The target is the PucR C-terminal helix-turn-helix domain-containing protein from Mycolicibacterium.

Target sequence: MGLIDPEGAAQFATALLGDLTEEQLSTLRSFLTHHGSQLKVSEALGIHRNTVRKRLAAIESKLAGSLDDPQLRVNAWIALQTLPAT

Starting binder sequence: SKLDTSRFTIEYDGVTYAIAVNIVRKPRMMYIMITVTDLNTGETRHHFFSVPASRKDFVLRARDGDILVIARIRIVNGEVRVRVRIRKAGPHDQ

Co-folded model of the target and the binder:
Amino acid sequence: MGLIDPEGAAQFATALLGDLTEEQLSTLRSFLTHHGSQLKVSEALGIHRNTVRKRLAAIESKLAGSLDDPQLRVNAWIALQTLPAT
Amino acid sequence: SKLDTSRFTIEYDGVTYAIAVNIVRKPRMMYIMITVTDLNTGETRHHFFSVPASRKDFVLRARDGDILVIARIRIVNGEVRVRVRIRKAGPHDQ
């Protein structure tokens, strides 16, 4: 992914996602990579579906928005591409 | 932080553009991403801005090739209102 304004992109990404822990960022990335499938997140991370659900709820609380909202998913994905991979 | 999103579809000079204005408000700053998609080709570009949180009515100008995307952003009673238009980019546009 080539960004024309990497400083601006990083500022936006930090503003959107900066309060998330590393664990929350990893879970969010898996969720978006698997197109919102909590089952695939559970399988990919080796954790129970109830744990996935609780982590996603905590993420939603910090983002003040629903991960069922397609626009939030797009914005979060763009922001994650700016942040270092974990 | 709270994400506010406004979406627009605008036809300009035979091209249909999808424009999304995404605003993250923090205590001291607002961070804005304007996403411009040419719906004929699928080409997408992102434009980023930061503005002090005290600003309640302002205009952002994003040059996207030969067009200029102009977004007026107002904060009214804590709610974000966005209007967007497109014009031909001139020699002095960034």
């Amino acid at each position: 992914m080539g960004l024309i304004d990497p400083e601006g992109a990083a500022q936006f990404a930090t503003a959107l996602l900066g309060d998330l822990t590393e664990e929350q960022l990893s879970t969010l990335r898996s969720f978006l990579t698997h197109h919102g499938s909590q089952l695939k997140v559970s399988e990919a991370l080796g954790i129970h579906r109830n744990t996935v659900r609780k982590r996603l709820a905590a993420i939603e609380s910090k983002l003040a928005g629903s991960l069922d909202d397609p626009q939030l998913r797009v914005n979060a994905w763009i922001a994650l591409q700016t942040l270092p991979a974990t | 932080s709270k994400l506010d999103t406004s979406r627009f579809t605008i036809e300009y000079d035979g091209v249909t553009y999808a424009i999304a204005v995404n605003i993250v408000r923090k205590p001291r700053m607002m961070y804005i991403m304007i996403t411009v998609t040419d719906l004929n080709t699928g080409e997408t570009r992102h434009h980023f801005f930061s503005v002090p949180a005290s600003r309640k009515d302002f205009v952002l100008r994003a040059r996207d090739g030969d067009i200029l995307v102009i977004a007026r952003i107002r904060i009214v009673n804590g709610e974000v209102r966005v209007r967007v238009r497109i014009r031909k980019a001139g020699p002095h546009d960034q």

The structures and binding changes described here all come from a computer model's assessment of each variant, not from measurement.

The first design swaps the binder's Tyr31 to Ile and Met33 to Tyr, and predicted affinity decreases sharply. Both sit on the third strand. Tyr31 lies against the target's Gln11, Phe12 and Ala15, while Met33 meets Phe12, Asn75 and Ile78. With the swaps, the model cannot place the binder reliably. A shorter side chain at 31 and a bulkier, stiffer one at 33 could each spoil the fit around target Phe12. The starting sequence remains the working design.

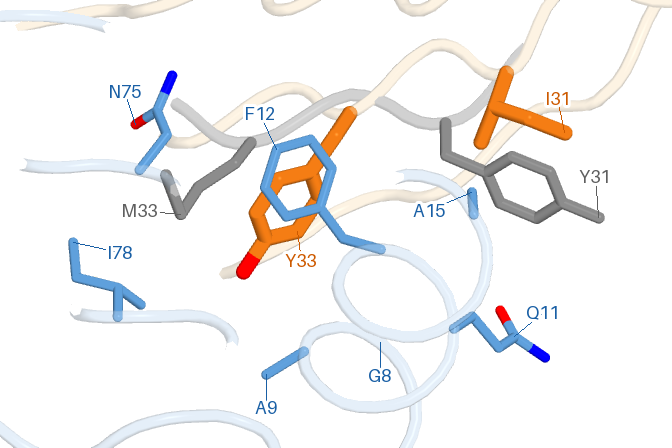
Tyr31 to Ile and Met33 to Tyr beside target Gln11, Phe12, Ala15 and Ile78, with old side chains gray, new ones orange and target residues blue. Throughout, dashed lines are the polar contacts of just the one model drawn; the description keeps to bonds found in a majority of the models.

Changing Ser1 to Tyr and Phe48 to Leu is expected to hurt badly. Ser1, at the binder's tip, only grazes the target around Leu16 and Lys62. Phe48, on the fourth strand, covers target Gly8, Ala9 and Phe12. Such small helix residues leave a flat patch that suits an aromatic ring, and leucine may cover it poorly, though the variant gives no dependable complex to inspect.

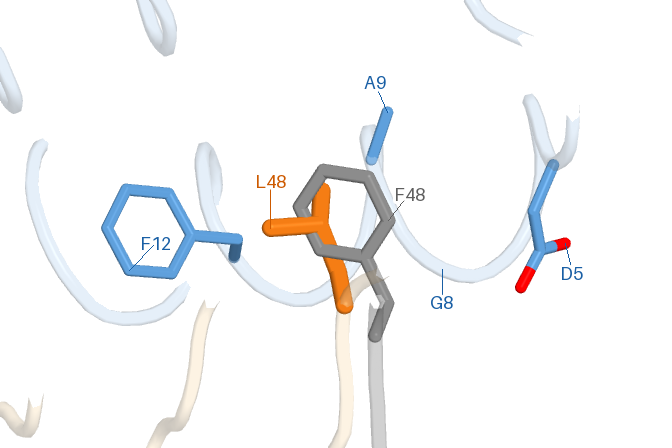
Phe48 to Leu near target Gly8, Ala9 and Phe12.

With Ser1 to Ala and Asn22 to Gln, the binder is much less likely to bind, by the model. Asn22, on the second strand, rests against target Phe12 and Asn75 and hydrogen bonds to the latter. Glutamine keeps the amide but carries it one carbon farther out, perhaps overshooting its partner. The docking becomes uncertain, and the loss of Ser1's hydroxyl may also contribute.

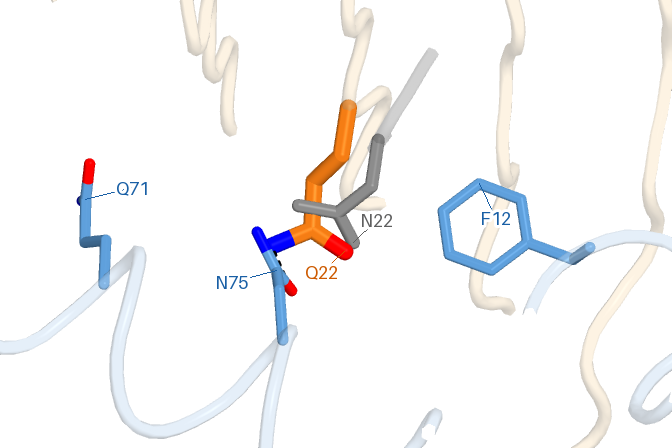
Asn22 to Gln beside target Phe12, Gln71 and Asn75.

Next, His46 to Asn and Phe48 to Asn are predicted to diminish binding greatly. These fourth-strand neighbors present two rings to the target, His46 against Ile78 and Phe48 against Gly8, Ala9 and Phe12. Small polar amides are probably poor substitutes on so nonpolar a surface, and no clear binding arrangement survives.

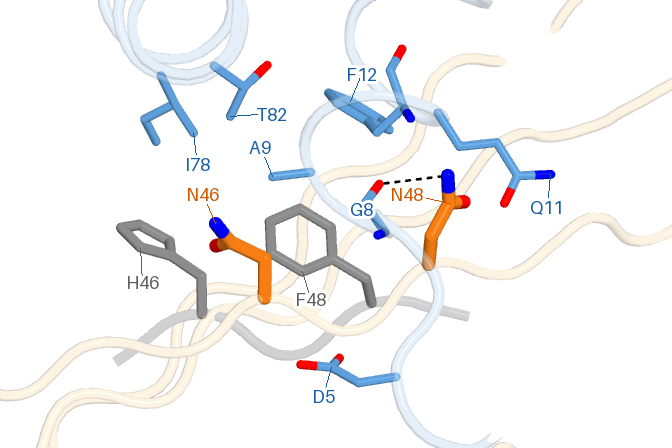
His46 to Asn and Phe48 to Asn facing target Gly8, Ala9, Phe12 and Ile78.

Pairing Tyr31 to Ser with Met33 to Tyr brings a steep decrease in predicted affinity, again without a trustworthy complex. Serine is too short to replace the ring lying across target Gln11, Phe12 and Ala15. Tyrosine at 33 is common to this design and the first, so crowding near target Phe12 and Ile78 is also plausible, but neither design separates the two positions.

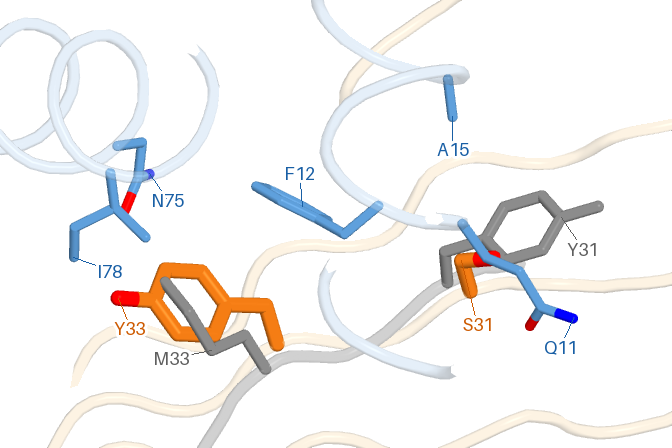
Tyr31 to Ser and Met33 to Tyr near target Gln11, Phe12, Ala15 and Ile78.

Asn22 to Asp, together with Ile32 to Val, is expected to hurt severely, and the model settles on no binding mode. Ile32 only brushes target Phe12, so I suspect position 22. Aspartate has asparagine's shape, but it cannot donate a side-chain hydrogen bond to target Asn75, and it puts a charge against Phe12.

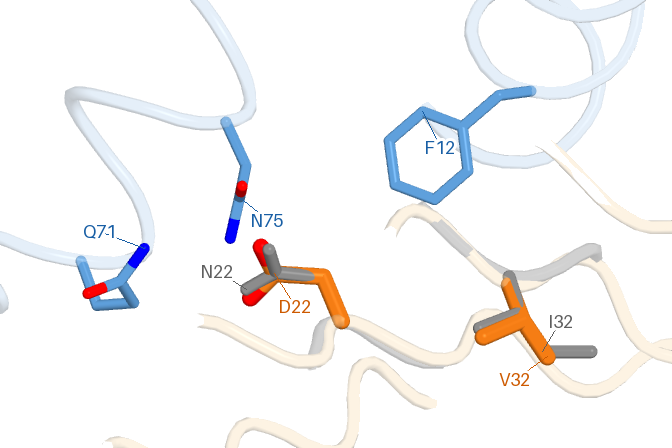
Asn22 to Asp and Ile32 to Val, overlaid on the earlier design's pose, with target Phe12, Gln71 and Asn75.

Swapping Lys2 to Arg and Ala20 to Ser is predicted to boost binding greatly. Lys2, in the N-terminal loop, has no consistent contact, and arginine only skims target Leu63 and Ala64. On the second strand, Ser20 gives up alanine's faint touch on target Gln71. The telling change is at binder Ser1, which now hydrogen bonds to the backbone of target Ala15 and Leu16 and makes a backbone-to-backbone bond with Lys62. The gain probably comes from this anchoring of the N-terminus, though I cannot assign it to either swap. This becomes the working design.

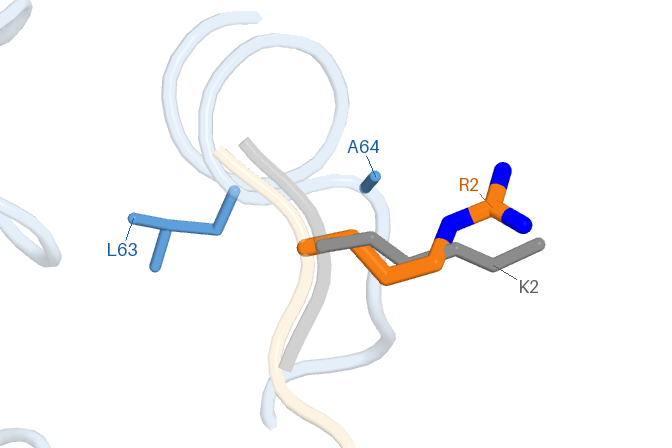
Lys2 to Arg beside target Leu63 and Ala64.

On that background, Asp38 to Asn and Leu39 to Glu make the binder more likely to bind, by the model. The positions lie at the end of the third strand and in the following loop. Neither engages the target before or after, so the contacts do not explain the gain. Both swaps are carried forward.

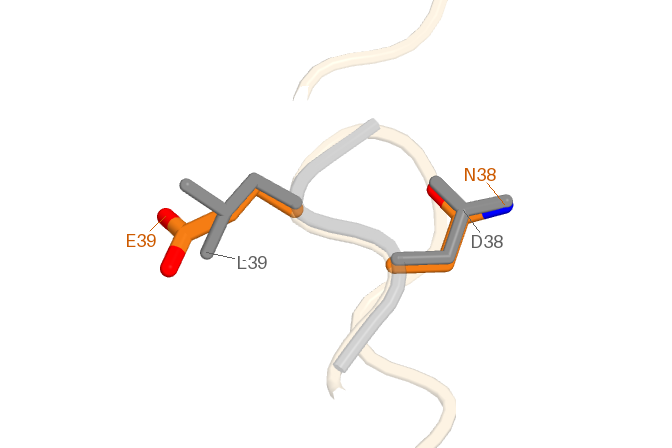
Asp38 to Asn and Leu39 to Glu, with no target residue close enough to draw.

With Ile32 to Glu and Phe48 to Met, predicted affinity decreases a great deal. Glu32 grazes target Phe12 just as isoleucine does. Met48 keeps target Gly8 and Ala9 and reaches Asp5, but loses Phe12, while binder Arg7 comes away from target Gln71. This fits the idea that position 48 needs its ring to engage Phe12, although glutamate could also unsettle the third strand.

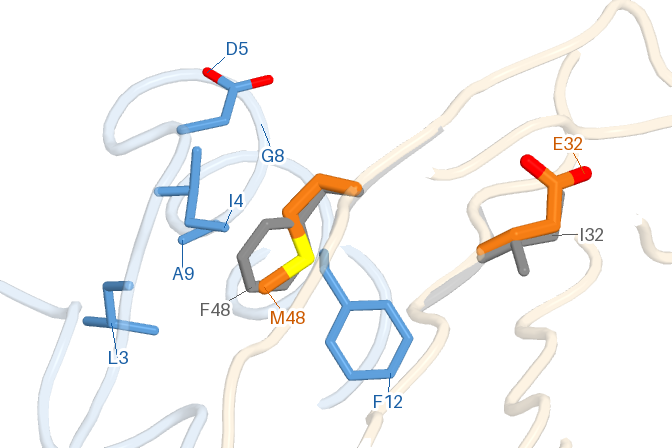
Phe48 to Met and Ile32 to Glu near target Asp5, Gly8, Ala9 and Phe12.

On the first strand, Thr5 to Ser and Arg7 to Leu are expected to help. Both positions lean on target Gln71 before and after, so no new partner accounts for the improvement. Leucine may sit against the glutamine's aliphatic stem more comfortably than a long, charged arginine, but the smaller serine could matter too. The pair joins the working design.

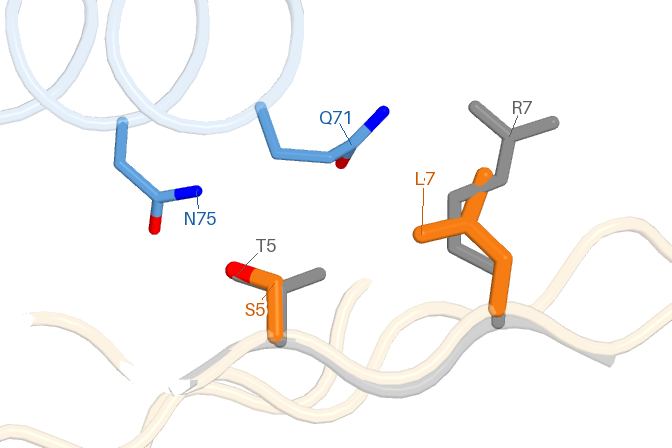
Thr5 to Ser and Arg7 to Leu beside target Gln71 and Asn75.

The design with Val24 to Leu and Tyr31 to Ile is far less likely to bind, by the model. On the second strand, Leu24 keeps valine's contacts with target Phe12, Ala15 and Leu16, whereas Ile31 holds Gln11 and Phe12 but loses Ala15. Binder Ser50 gains a hydrogen bond to Gln11. However, Ser1 loses its bonds to Leu16 and Lys62, and binder Lys26 loses its salt bridge to target Asp19. Reshaping the central packing seems to disturb the polar contacts around it.

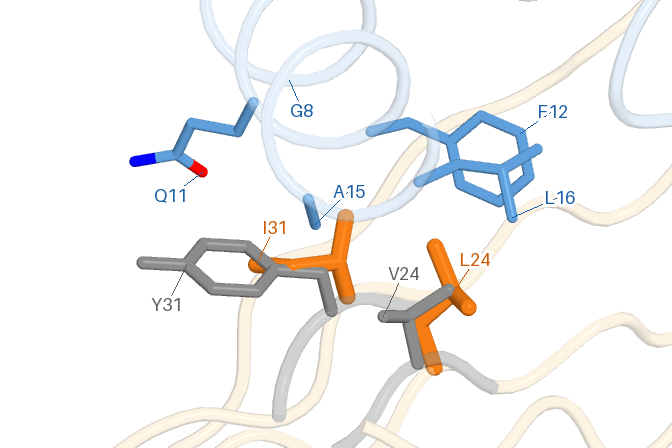
Val24 to Leu and Tyr31 to Ile against target Gln11, Phe12, Ala15 and Leu16.

Ser5 to Ala with Met33 to Ile is predicted to diminish binding. Locally little changes, with Ala5 still on target Gln71 and Ile33 still on Phe12 and Ile78. The N-terminus rearranges, though. Binder Arg2 now lies against target Leu16, bonds to its backbone and forms a salt bridge with Asp19, while Ser1 loses all three hydrogen bonds. The arginine's new contacts apparently do not make up for them.

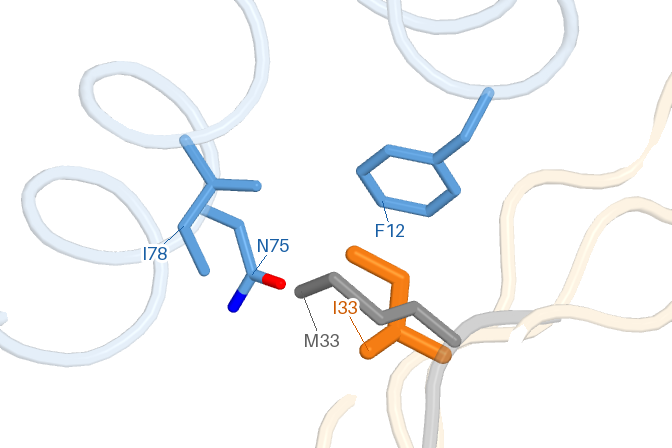
Met33 to Ile near target Phe12, Asn75 and Ile78.

Combining Asn22 to Val and Phe48 to Lys is expected to hurt heavily, and the model can no longer dock the binder with confidence. Valine has no side-chain group to bond with target Asn75, and lysine brings a charge to the nonpolar patch at Gly8, Ala9 and Phe12. Either could be enough.

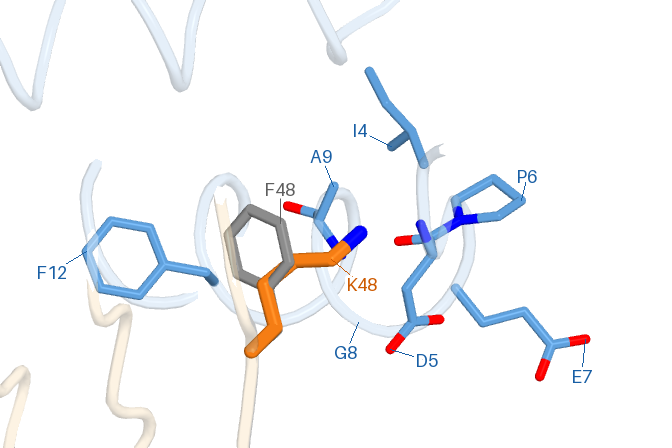
Phe48 to Lys, overlaid on the earlier design's pose, near target Gly8, Ala9 and Phe12.

Predicted affinity also decreases sharply with Leu7 to Arg and Asn22 to Asp, which leave the binder's placement uncertain. Arg7 is the original residue facing target Gln71, and earlier designs dock with it in place. That points toward Asp22, since every replacement for the asparagine that bonds to target Asn75 has come with the same loss of a defined complex.

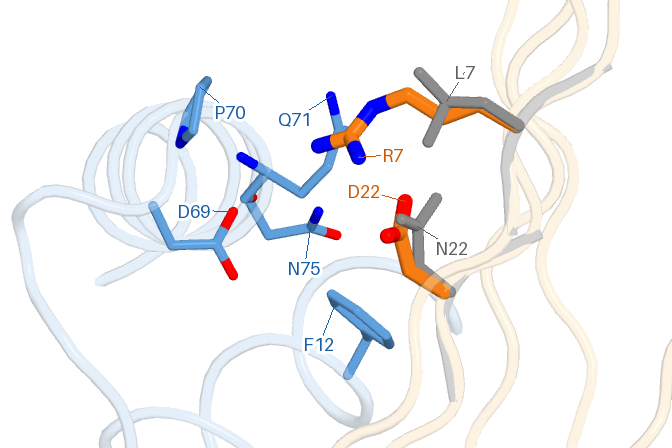
Asn22 to Asp and Leu7 to Arg, overlaid on the earlier design's pose, with target Phe12, Gln71 and Asn75.

With Leu3 to Trp and Ser50 to Thr, the binder is less likely to bind, by the model. Leu3, in the N-terminal loop, nestles against target Leu72 and Asn75. Tryptophan keeps both and spreads onto Leu16, Asp69 and Gln71. On the fourth strand, Thr50 turns a glancing contact with target Gln11 into a hydrogen bond, and binder Met33 picks up Asn75. Yet all three Ser1 bonds disappear, suggesting that the large indole gains its contacts by displacing the chain's tip.

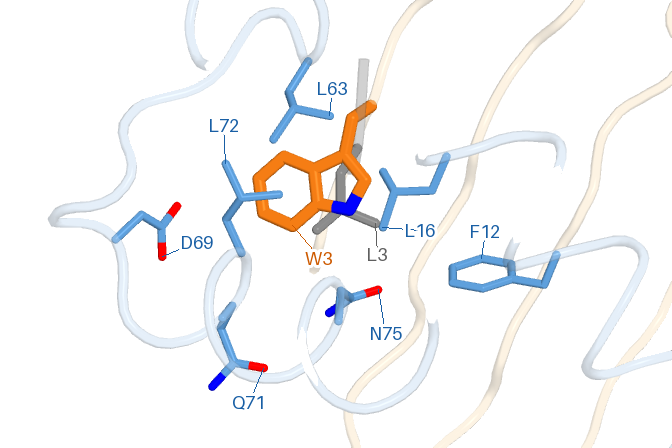
Leu3 to Trp among target Leu16, Asp69, Gln71, Leu72 and Asn75.

Asp4 to Glu and Ile32 to Phe leave predicted affinity essentially unchanged. Position 4, on the first strand, stays clear of the target, and Phe32 only brushes target Phe12. Binder Ser1 trades its bond to Leu16 for a backbone-to-backbone one, and Arg2 settles against target Ala64. The anchor thus survives in slightly altered form, and the swaps are not kept.

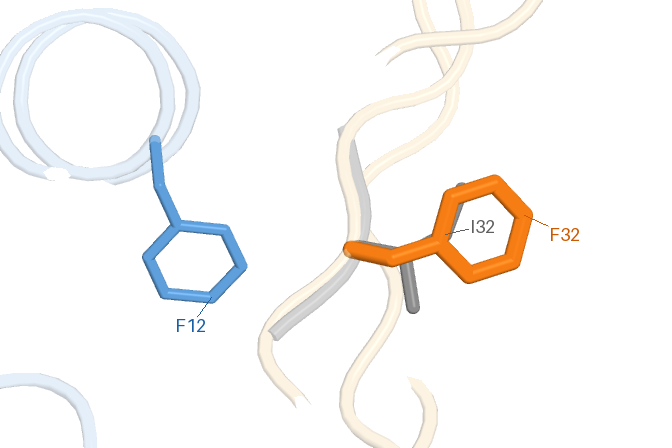
Ile32 to Phe near target Phe12.

Arg2 to Met and Leu3 to Ala are expected to hurt. Met2 loses arginine's light contact with target Leu63 and Ala64, and Ala3 leaves Leu72 and Asn75, merely grazing Leu63. New hydrogen bonds form from binder Ser5 to target Asn75 and from Ser20 and Asn22 to Gln71, but Ser1 again loses all three of its own. Leucine may be about the right size at position 3 to hold the tip in place, though the arginine could share that role.

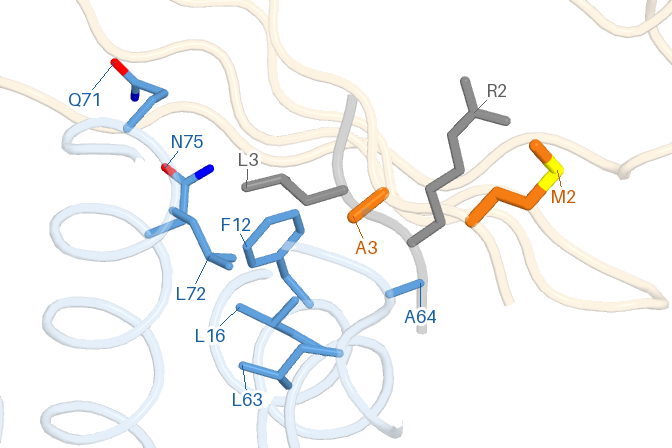
Leu3 to Ala and Arg2 to Met near target Leu63, Ala64, Leu72 and Asn75.

The best design overall carries Lys2 to Arg, Thr5 to Ser, Arg7 to Leu, Ala20 to Ser, Asp38 to Asn and Leu39 to Glu. It is predicted to bind far better than the start, with a confidently modelled interface.

Its sequence: SRLDSSLFTIEYDGVTYAISVNIVRKPRMMYIMITVTNENTGETRHHFFSVPASRKDFVLRARDGDILVIARIRIVNGEVRVRVRIRKAGPHDQ

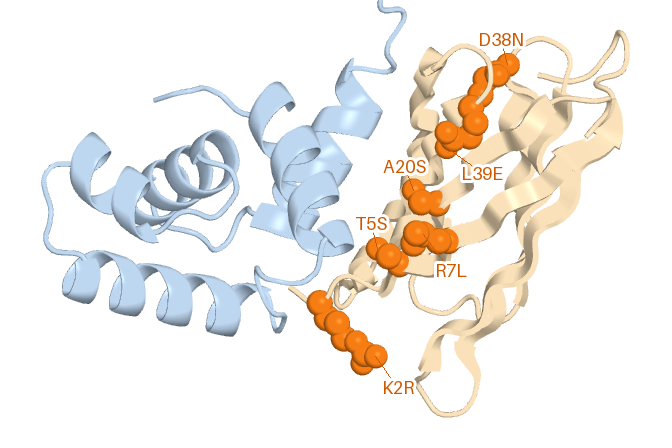
The whole final complex, with the target pale blue, the binder pale orange and side chains that differ from the start as orange spheres.

The predictions favor a binder that keeps its packing around target Phe12 intact. That means aromatic rings at Phe48, over target Gly8 and Ala9, and at Tyr31, over Gln11 and Ala15. Compact Val24 lies on Ala15 and Leu16, while flexible Met33 and the ring of His46 cover Ile78. Binder Asn22 supplies a short, neutral amide for target Asn75, and Lys26 a positive charge for Asp19. Because the swaps come in pairs, these preferences are inferences, firmest for Asn22, Tyr31 and Phe48.

The predicted gains come from the edges. The model favors Ser1 bonded to the target backbone at Ala15, Leu16 and Lys62, with Arg2 beside it and medium-sized Leu3 on target Leu72 and Asn75. Against target Gln71 it prefers the small, uncharged Ser5 and nonpolar Leu7 as a pair. It argues against removing the rings at 31 and 48, lengthening, charging or removing the amide at 22, and gaining extra contacts at the cost of the N-terminal anchor.